Q: What is the target?

A: A four-helix bundle protein from the Parcubacteria group of bacteria, possibly one domain of a longer chain.

Q: The target sequence is MYKFQPKKPIRSFRDLEVYQKTLECAVIFSTDIKPQLAKLNYDLLEGMTNCALSLPLYIAESHGMRFSDFKLAVATLEKAMQGCNKMVVYLEQSAGIYAGKIPTDMLLDISRRYMDVRGKMWRLEKSWQKFRQADQNLARLKK

The starting design, a 71-residue minibinder, is SNIDLNELFTPDDVENILQMKAQQMVYETGDPKAVRKALKEAQKLLEKDVNASKDGKVIQAQLLKMMAIIS

Here is the predicted structure of the unmutated complex.
Amino acid sequence: MYKFQPKKPIRSFRDLEVYQKTLECAVIFSTDIKPQLAKLNYDLLEGMTNCALSLPLYIAESHGMRFSDFKLAVATLEKAMQGCNKMVVYLEQSAGIYAGKIPTDMLLDISRRYMDVRGKMWRLEKSWQKFRQADQNLARLKK
Amino acid sequence: SNIDLNELFTPDDVENILQMKAQQMVYETGDPKAVRKALKEAQKLLEKDVNASKDGKVIQAQLLKMMAIIS
């Protein structure tokens, strides 16, 4: 049974769950994970840090462009999805390399959060694609 | 000749598309008050017309009509 129910409006990128969750993960990484990996001299820590910090930025950029440059907005959101994949790899590497020296449960919990938010990014992109398709159809009817 | 809307729209899709249309109109017009009023009208009409139908073609037609109201 179909039931249409209004949702709270998204007024800025700050309202997006994908923004909130990537920001939360970046903070947890920077405060709880990065210092420990720095002490252990993880070789890819700089790249990992840049990746974690860039994801909320990519979300804000993609959302800001969704009406003015749809193609670039999608490409930017897909960079964030690829960044989530990279964070999973960095975290799994760290858990494997430093087993017994770092709390691996924490690393794998954050890895799981990145996998989950990537799925939410994919659903967000699909919703943008469905809107664009419907809006293009509306434009044709008005001519 | 065909837009494949008949295969893709769940109730969640309809709501998301209307919300995104409203966001687009705020972006284009700079008048969030007028857009919110139009969105409220569209949502009321959509609820009335669509809740009894599972036919994708009917849902698609009503969605496009409601998007036009917001525009």

Where does it sit?

A: Its first and third helices meet a helical surface of the target that includes Arg66, Phe67, Lys130, Phe131 and Asp135. Its first and second helices meet the target's N-terminal loop, around Tyr2 and Phe4. All structures and outcomes here are computed predictions, plausible but not verified by measurement.

Q: What happens with glutamate in place of the binder's Gln23?

A: Gln23 hydrogen-bonds to target Arg66 and rests against Phe67. Predicted binding is unchanged, so the starting design remains the running best. The glutamate forms salt bridges with target Arg11 and Arg66, but lost contacts with the N-terminal loop may offset them.

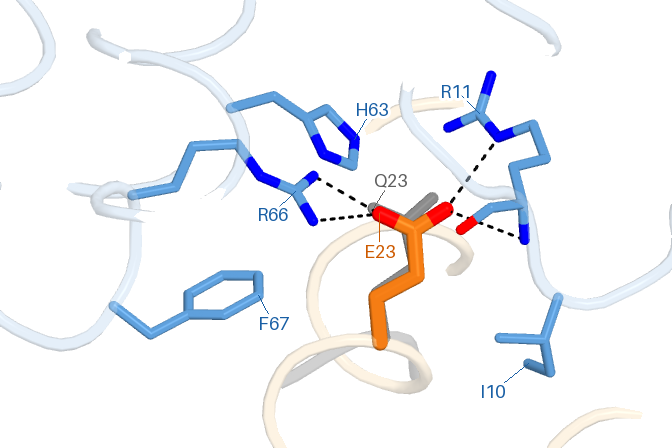
Glutamate (orange) in place of Gln23 (gray), with target residues in blue, including Arg11, Arg66 and Phe67. In every panel, a dashed line is a polar contact in that particular model; the text goes by what most predictions agree on, which may be fewer bonds.

Q: And glutamate in place of Tyr27, with phenylalanine in place of Leu46?

A: Tyr27 lies against target Phe67, and Leu46 against target Phe4. Predicted affinity is higher, and both substitutions enter the running best. Glu27 keeps the Phe67 contact and pairs with target Arg66, while Phe46 reaches both Tyr2 and Phe4. Charge pairing and aromatic packing could each help, but their shares cannot be separated.

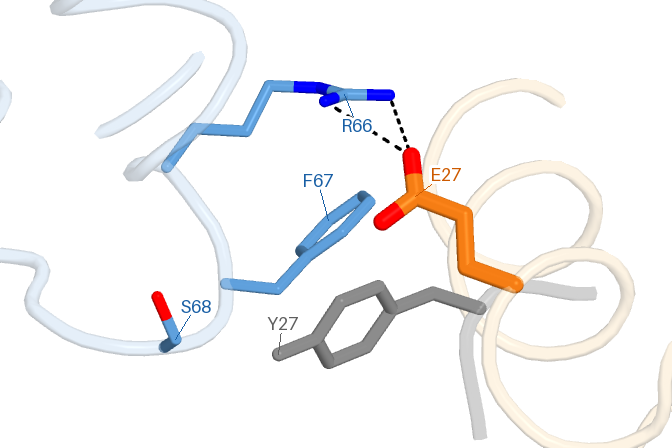
Glutamate in place of Tyr27, beside target Arg66 and Phe67.

Q: What about leucine in place of Glu7 and histidine in place of Asp13?

A: Glu7 grazes target Lys130 and Gln133, while Asp13 forms a salt bridge with Lys130. The mutant scores far below the running best. The binder shifts, Leu7 makes no lasting contact, and His13 hydrogen-bonds to Lys130. Removing two negative charges near that lysine may be the cost.

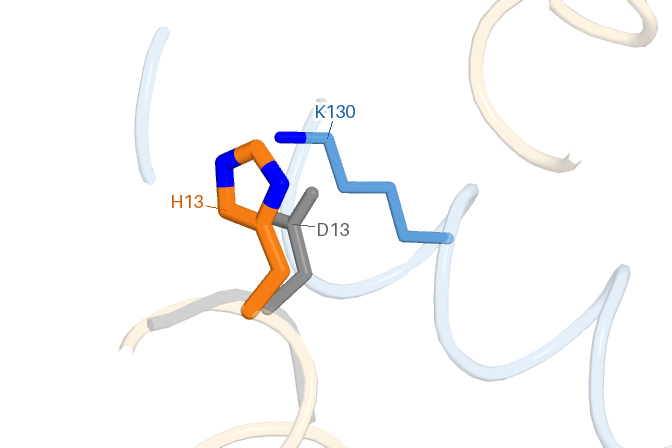
Histidine in place of Asp13, beside target Lys130.

Q: Glutamate in place of Lys21, with leucine in place of Met67?

A: Both old residues touch target Phe131. Lys21 also pairs with target Asp135, and Met67 contacts Ala134 and Asp135. Predicted binding is greatly reduced, with no reliable placement of the binder. Glu21 could repel Asp135, though the branched leucine may also fit poorly.

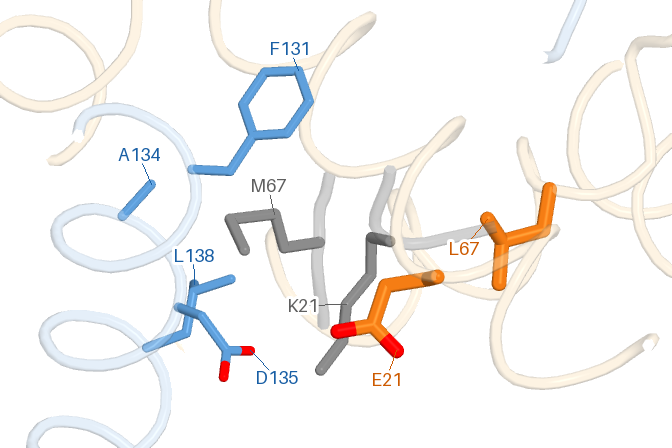
Glutamate in place of Lys21 and leucine in place of Met67, near target Phe131, Ala134 and Asp135.

Q: How about tyrosine in place of Glu15 and leucine in place of Met20?

A: Glu15 touches target Phe4 and Lys7, and Met20 nestles among target Phe67, Trp128 and Phe131. The pair is predicted to destabilize the complex severely. No dependable arrangement emerges. Flexible methionine may suit that aromatic cluster better than leucine, but the tyrosine could equally be responsible.

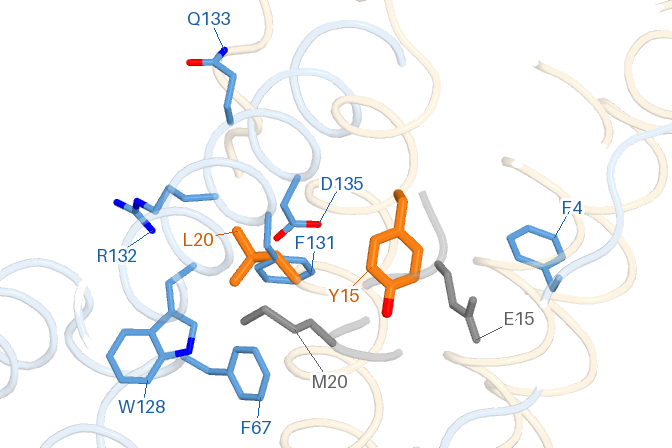
Leucine in place of Met20 and tyrosine in place of Glu15, laid onto the earlier pose, with target Phe4, Phe67, Trp128 and Phe131.

Q: What does glutamate in place of Asp13 do alone?

A: Asp13 is the partner of target Lys130. Predicted affinity is much lower, and the binder's position becomes uncertain. The charge is the same, so side-chain length may matter, but there are no trustworthy contacts to explain so large a drop.

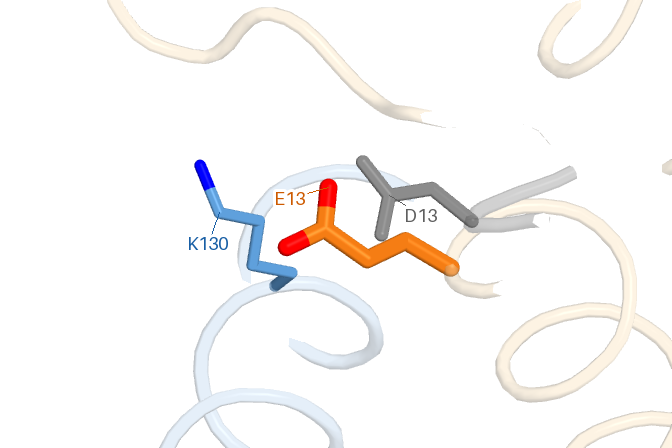
Glutamate in place of Asp13, near target Lys130.

Q: Leucine in place of Ile17, with glutamine in place of Glu27?

A: Ile17 sits against target Lys130, Phe131 and Ala134, while Glu27 pairs with Arg66 and touches Phe67. This mutant is predicted to impair binding greatly. Leu17 loses Ala134, and neutral Gln27 loses the salt bridge. Either loss could contribute.

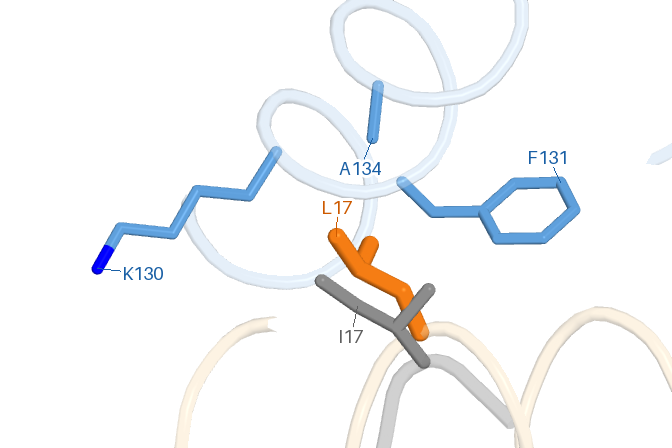
Leucine in place of Ile17, among target Lys130, Phe131 and Ala134.

Q: And serine in place of Asp13?

A: The aspartate both packs and pairs with target Lys130. Predicted binding is reduced. Short, neutral serine only brushes the lysine. Since glutamate fares worse still, the position probably depends on aspartate's geometry as well as its charge.

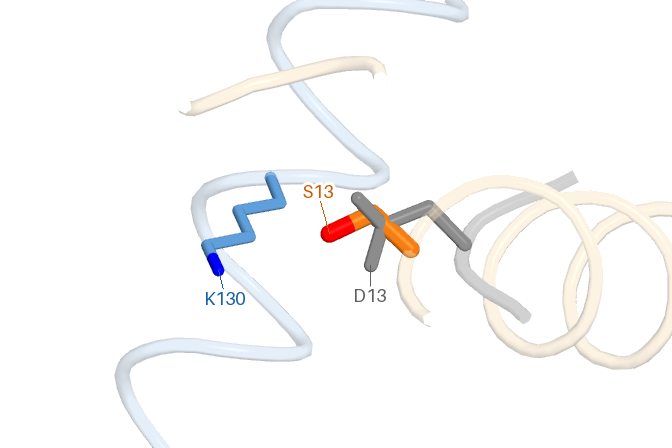
Serine in place of Asp13, near target Lys130.

Q: What about methionine in place of Phe9 and leucine in place of Glu27?

A: Phe9 leans on target Lys130, and Glu27 contacts target Arg66 and Phe67. The mutant falls far below the running best in the predictions. The binder moves, and neither new residue holds a contact. Losing a ring and a salt bridge may loosen both ends of the first helix.

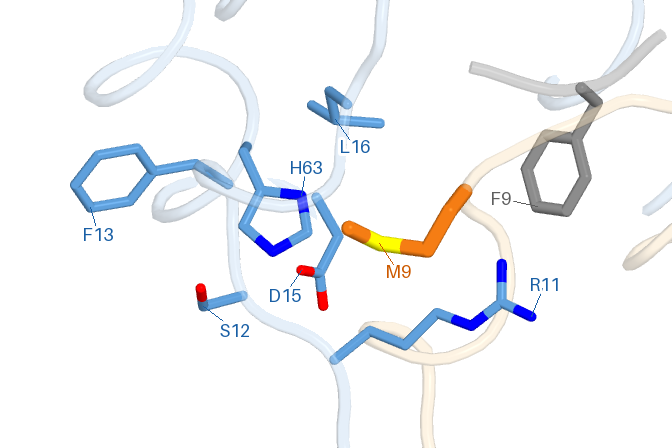
Methionine in place of Phe9, with the old binder laid onto the new pose, near target Arg11, Phe13 and His63.

Q: Aspartate in place of Gln24?

A: Gln24 rests against target Phe67. Predicted affinity is lower. Asp24 keeps that contact but brings a negative charge close to target Asp135, so repulsion is the likely cause.

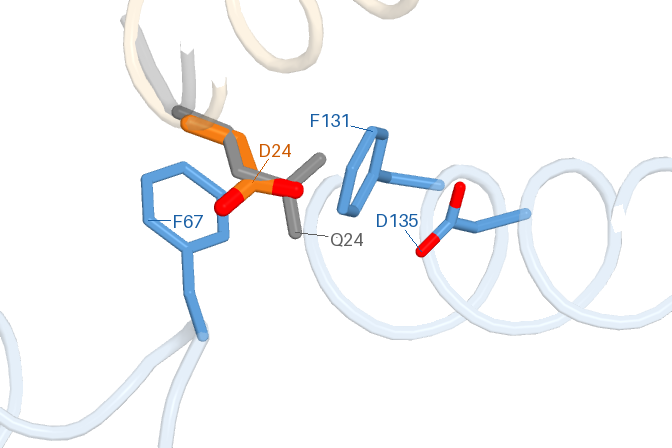
Aspartate in place of Gln24, near target Phe67, Phe131 and Asp135.

Q: And aspartate in place of Phe46?

A: Phe46 packs with target Tyr2 and Phe4. The substitution is predicted to destabilize the complex greatly. Asp46 finds no stable partner, the binder shifts, and neighboring Glu47 loses target Phe4. A small charged group probably cannot supply the nonpolar surface those rings need.

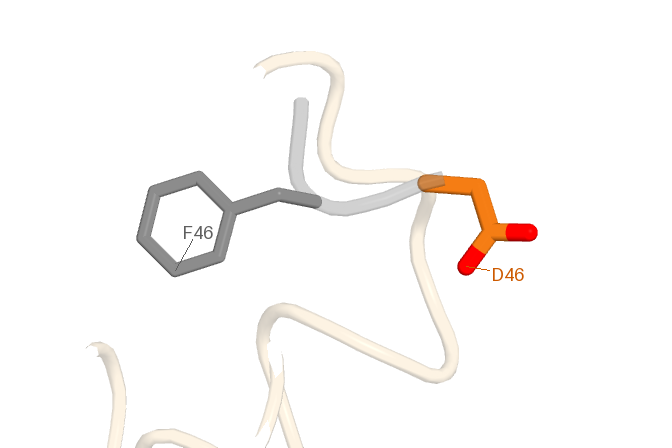
Aspartate in place of Phe46, with the old binder laid onto the new pose and no target residue near enough to draw.

Q: What does glutamine in place of Phe9 do?

A: Phe9, in the binder's opening loop, contacts target Lys130. Predicted binding is sharply reduced. Gln9 makes no persistent contact, and the binder moves, losing hydrogen bonds to target Arg66 and Phe4. The ring may help hold the binder in position, which would also fit the methionine mutant.

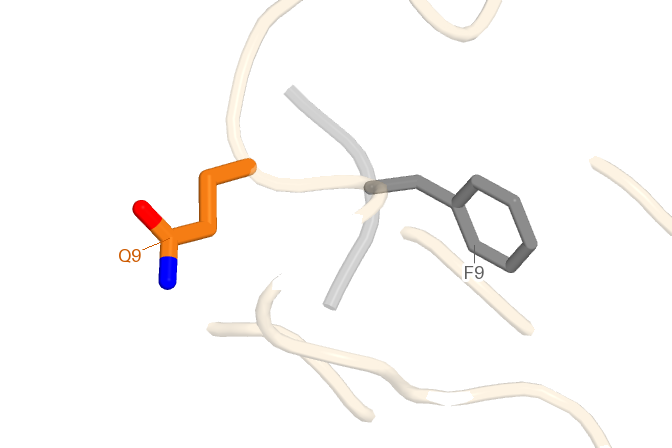
Glutamine in place of Phe9, with the old binder laid onto the new pose and no target residue within drawing range.

Q: Glutamine in place of Glu47, with proline in place of Leu63?

A: Glu47 touches target Lys3 and Phe4 and hydrogen-bonds to the Phe4 backbone. Leu63 skims target Ala134. The mutant scores level with the running best and is not kept. Gln47 bonds to the backbone of target Tyr2 instead, perhaps compensating. Pro63 has no regular contact, and its tolerance is unexplained, since proline usually disrupts helices.

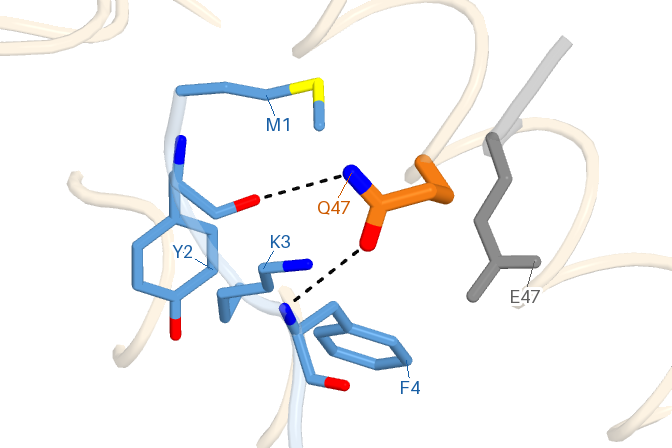
Glutamine in place of Glu47, beside target Tyr2, Lys3 and Phe4.

Q: How about glutamate in place of Lys48?

A: Lys48 has no lasting contact with the target. Predicted affinity is about the same. Glu48 has none either, which probably explains why reversing the charge matters so little.

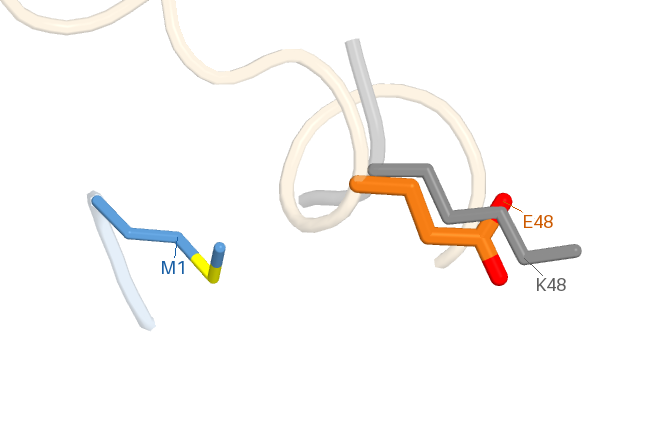
Glutamate in place of Lys48, near target Met1.

Q: Glutamate in place of both Asp13 and Met20?

A: Asp13 pairs with target Lys130, and Met20 contacts target Phe67, Trp128 and Phe131. Together the substitutions are predicted to impair binding. Glu13 keeps the salt bridge. Glu20 loses Phe67 and Trp128 and pairs with target Arg66, which Glu27 gives up. Yet the drop is smaller than with Glu13 alone, so it cannot simply be blamed on losing methionine.

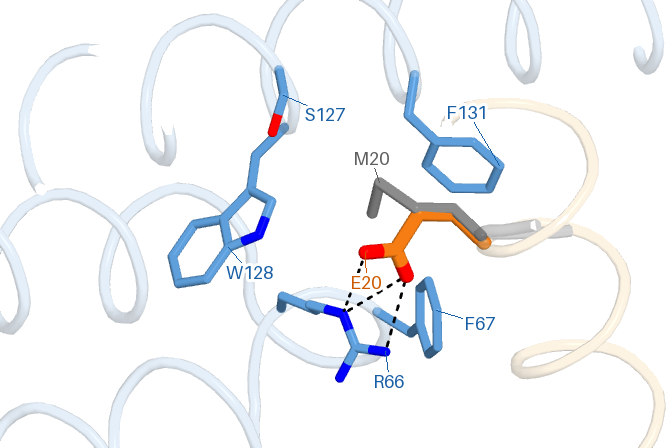
Glutamate in place of Met20, among target Arg66, Phe67, Trp128 and Phe131.

Q: And glutamate in place of Leu8?

A: Leu8 makes only glancing contact with target Lys130. Predicted binding is essentially unchanged. Glu8 settles on no target residue, suggesting that this loop side chain contributes little.

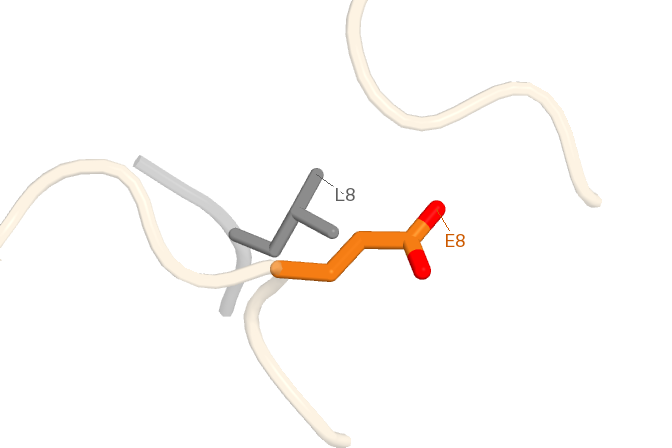
Glutamate in place of Leu8, with no target residue close enough to draw.

Q: What about aspartate in place of Leu8 and lysine in place of Glu47?

A: Leu8 grazes target Lys130, while Glu47 touches target Lys3 and Phe4 and bonds to the Phe4 backbone. The mutant scores about even with the running best and is not carried forward. Asp8 hardly reaches Lys130, and Lys47 still lies against Phe4 without the hydrogen bond, which therefore seems dispensable.

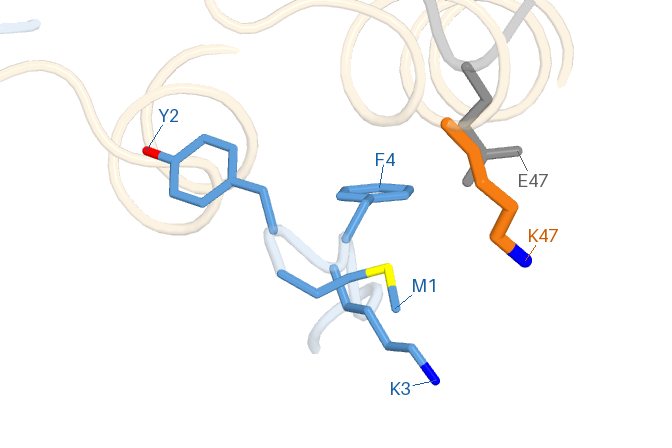
Lysine in place of Glu47, beside target Lys3 and Phe4.

Q: Arginine in place of Val26?

A: Val26 makes no consistent contact with the target. Predicted binding is improved, and this mutant becomes the running best. Arg26 only brushes target Ile10 and Arg11, so the contacts do not explain the gain.

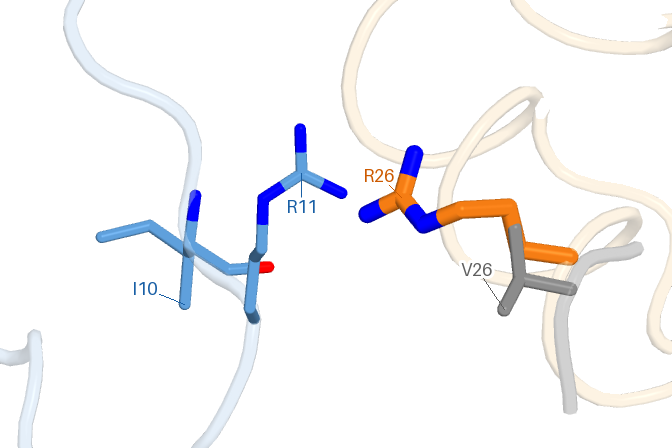
Arginine in place of Val26, near target Ile10 and Arg11.

Q: Which design is best overall?

A: The one carrying Arg26, Glu27 and Phe46. It scores far above the starting design, and its interface is modelled with confidence.

Its sequence is SNIDLNELFTPDDVENILQMKAQQMREETGDPKAVRKALKEAQKLFEKDVNASKDGKVIQAQLLKMMAIIS

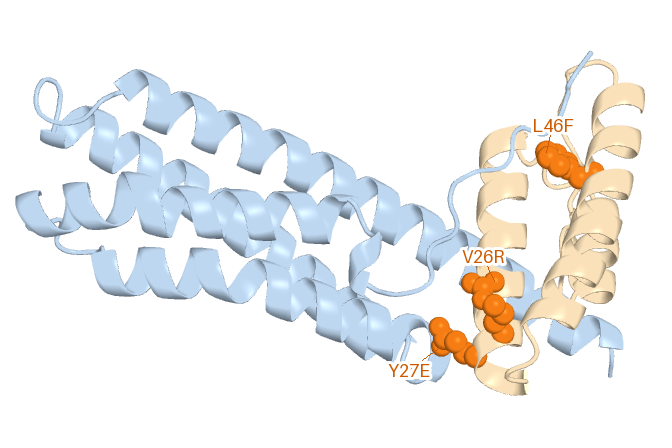
The final complex, with the target pale blue, the binder pale orange and side chains that differ from the start as orange spheres.

Q: What does this target want from a binder?

A: The predictions favor nonpolar packing with well-placed charges around it. Binder position 46 suits an aromatic ring against target Tyr2 and Phe4. The binder's Ile17, Met20 and Met67 cover the patch around target Phe131, though their substitutions all come paired with others. Position 13 favors aspartate specifically, opposite target Lys130. Glu27 meets target Arg66 and Lys21 meets target Asp135, again without being varied alone. Phenylalanine at 9 and arginine at 26 are favored despite little direct contact in the final model.

The predictions argue against aspartate at binder position 46, a polar replacement for Phe9, and negative charge close to target Asp135, where neutral Gln24 does better. Binder positions 8, 47 and 48 tolerate the changes tried, and position 23 shows that extra salt bridges need not raise predicted affinity.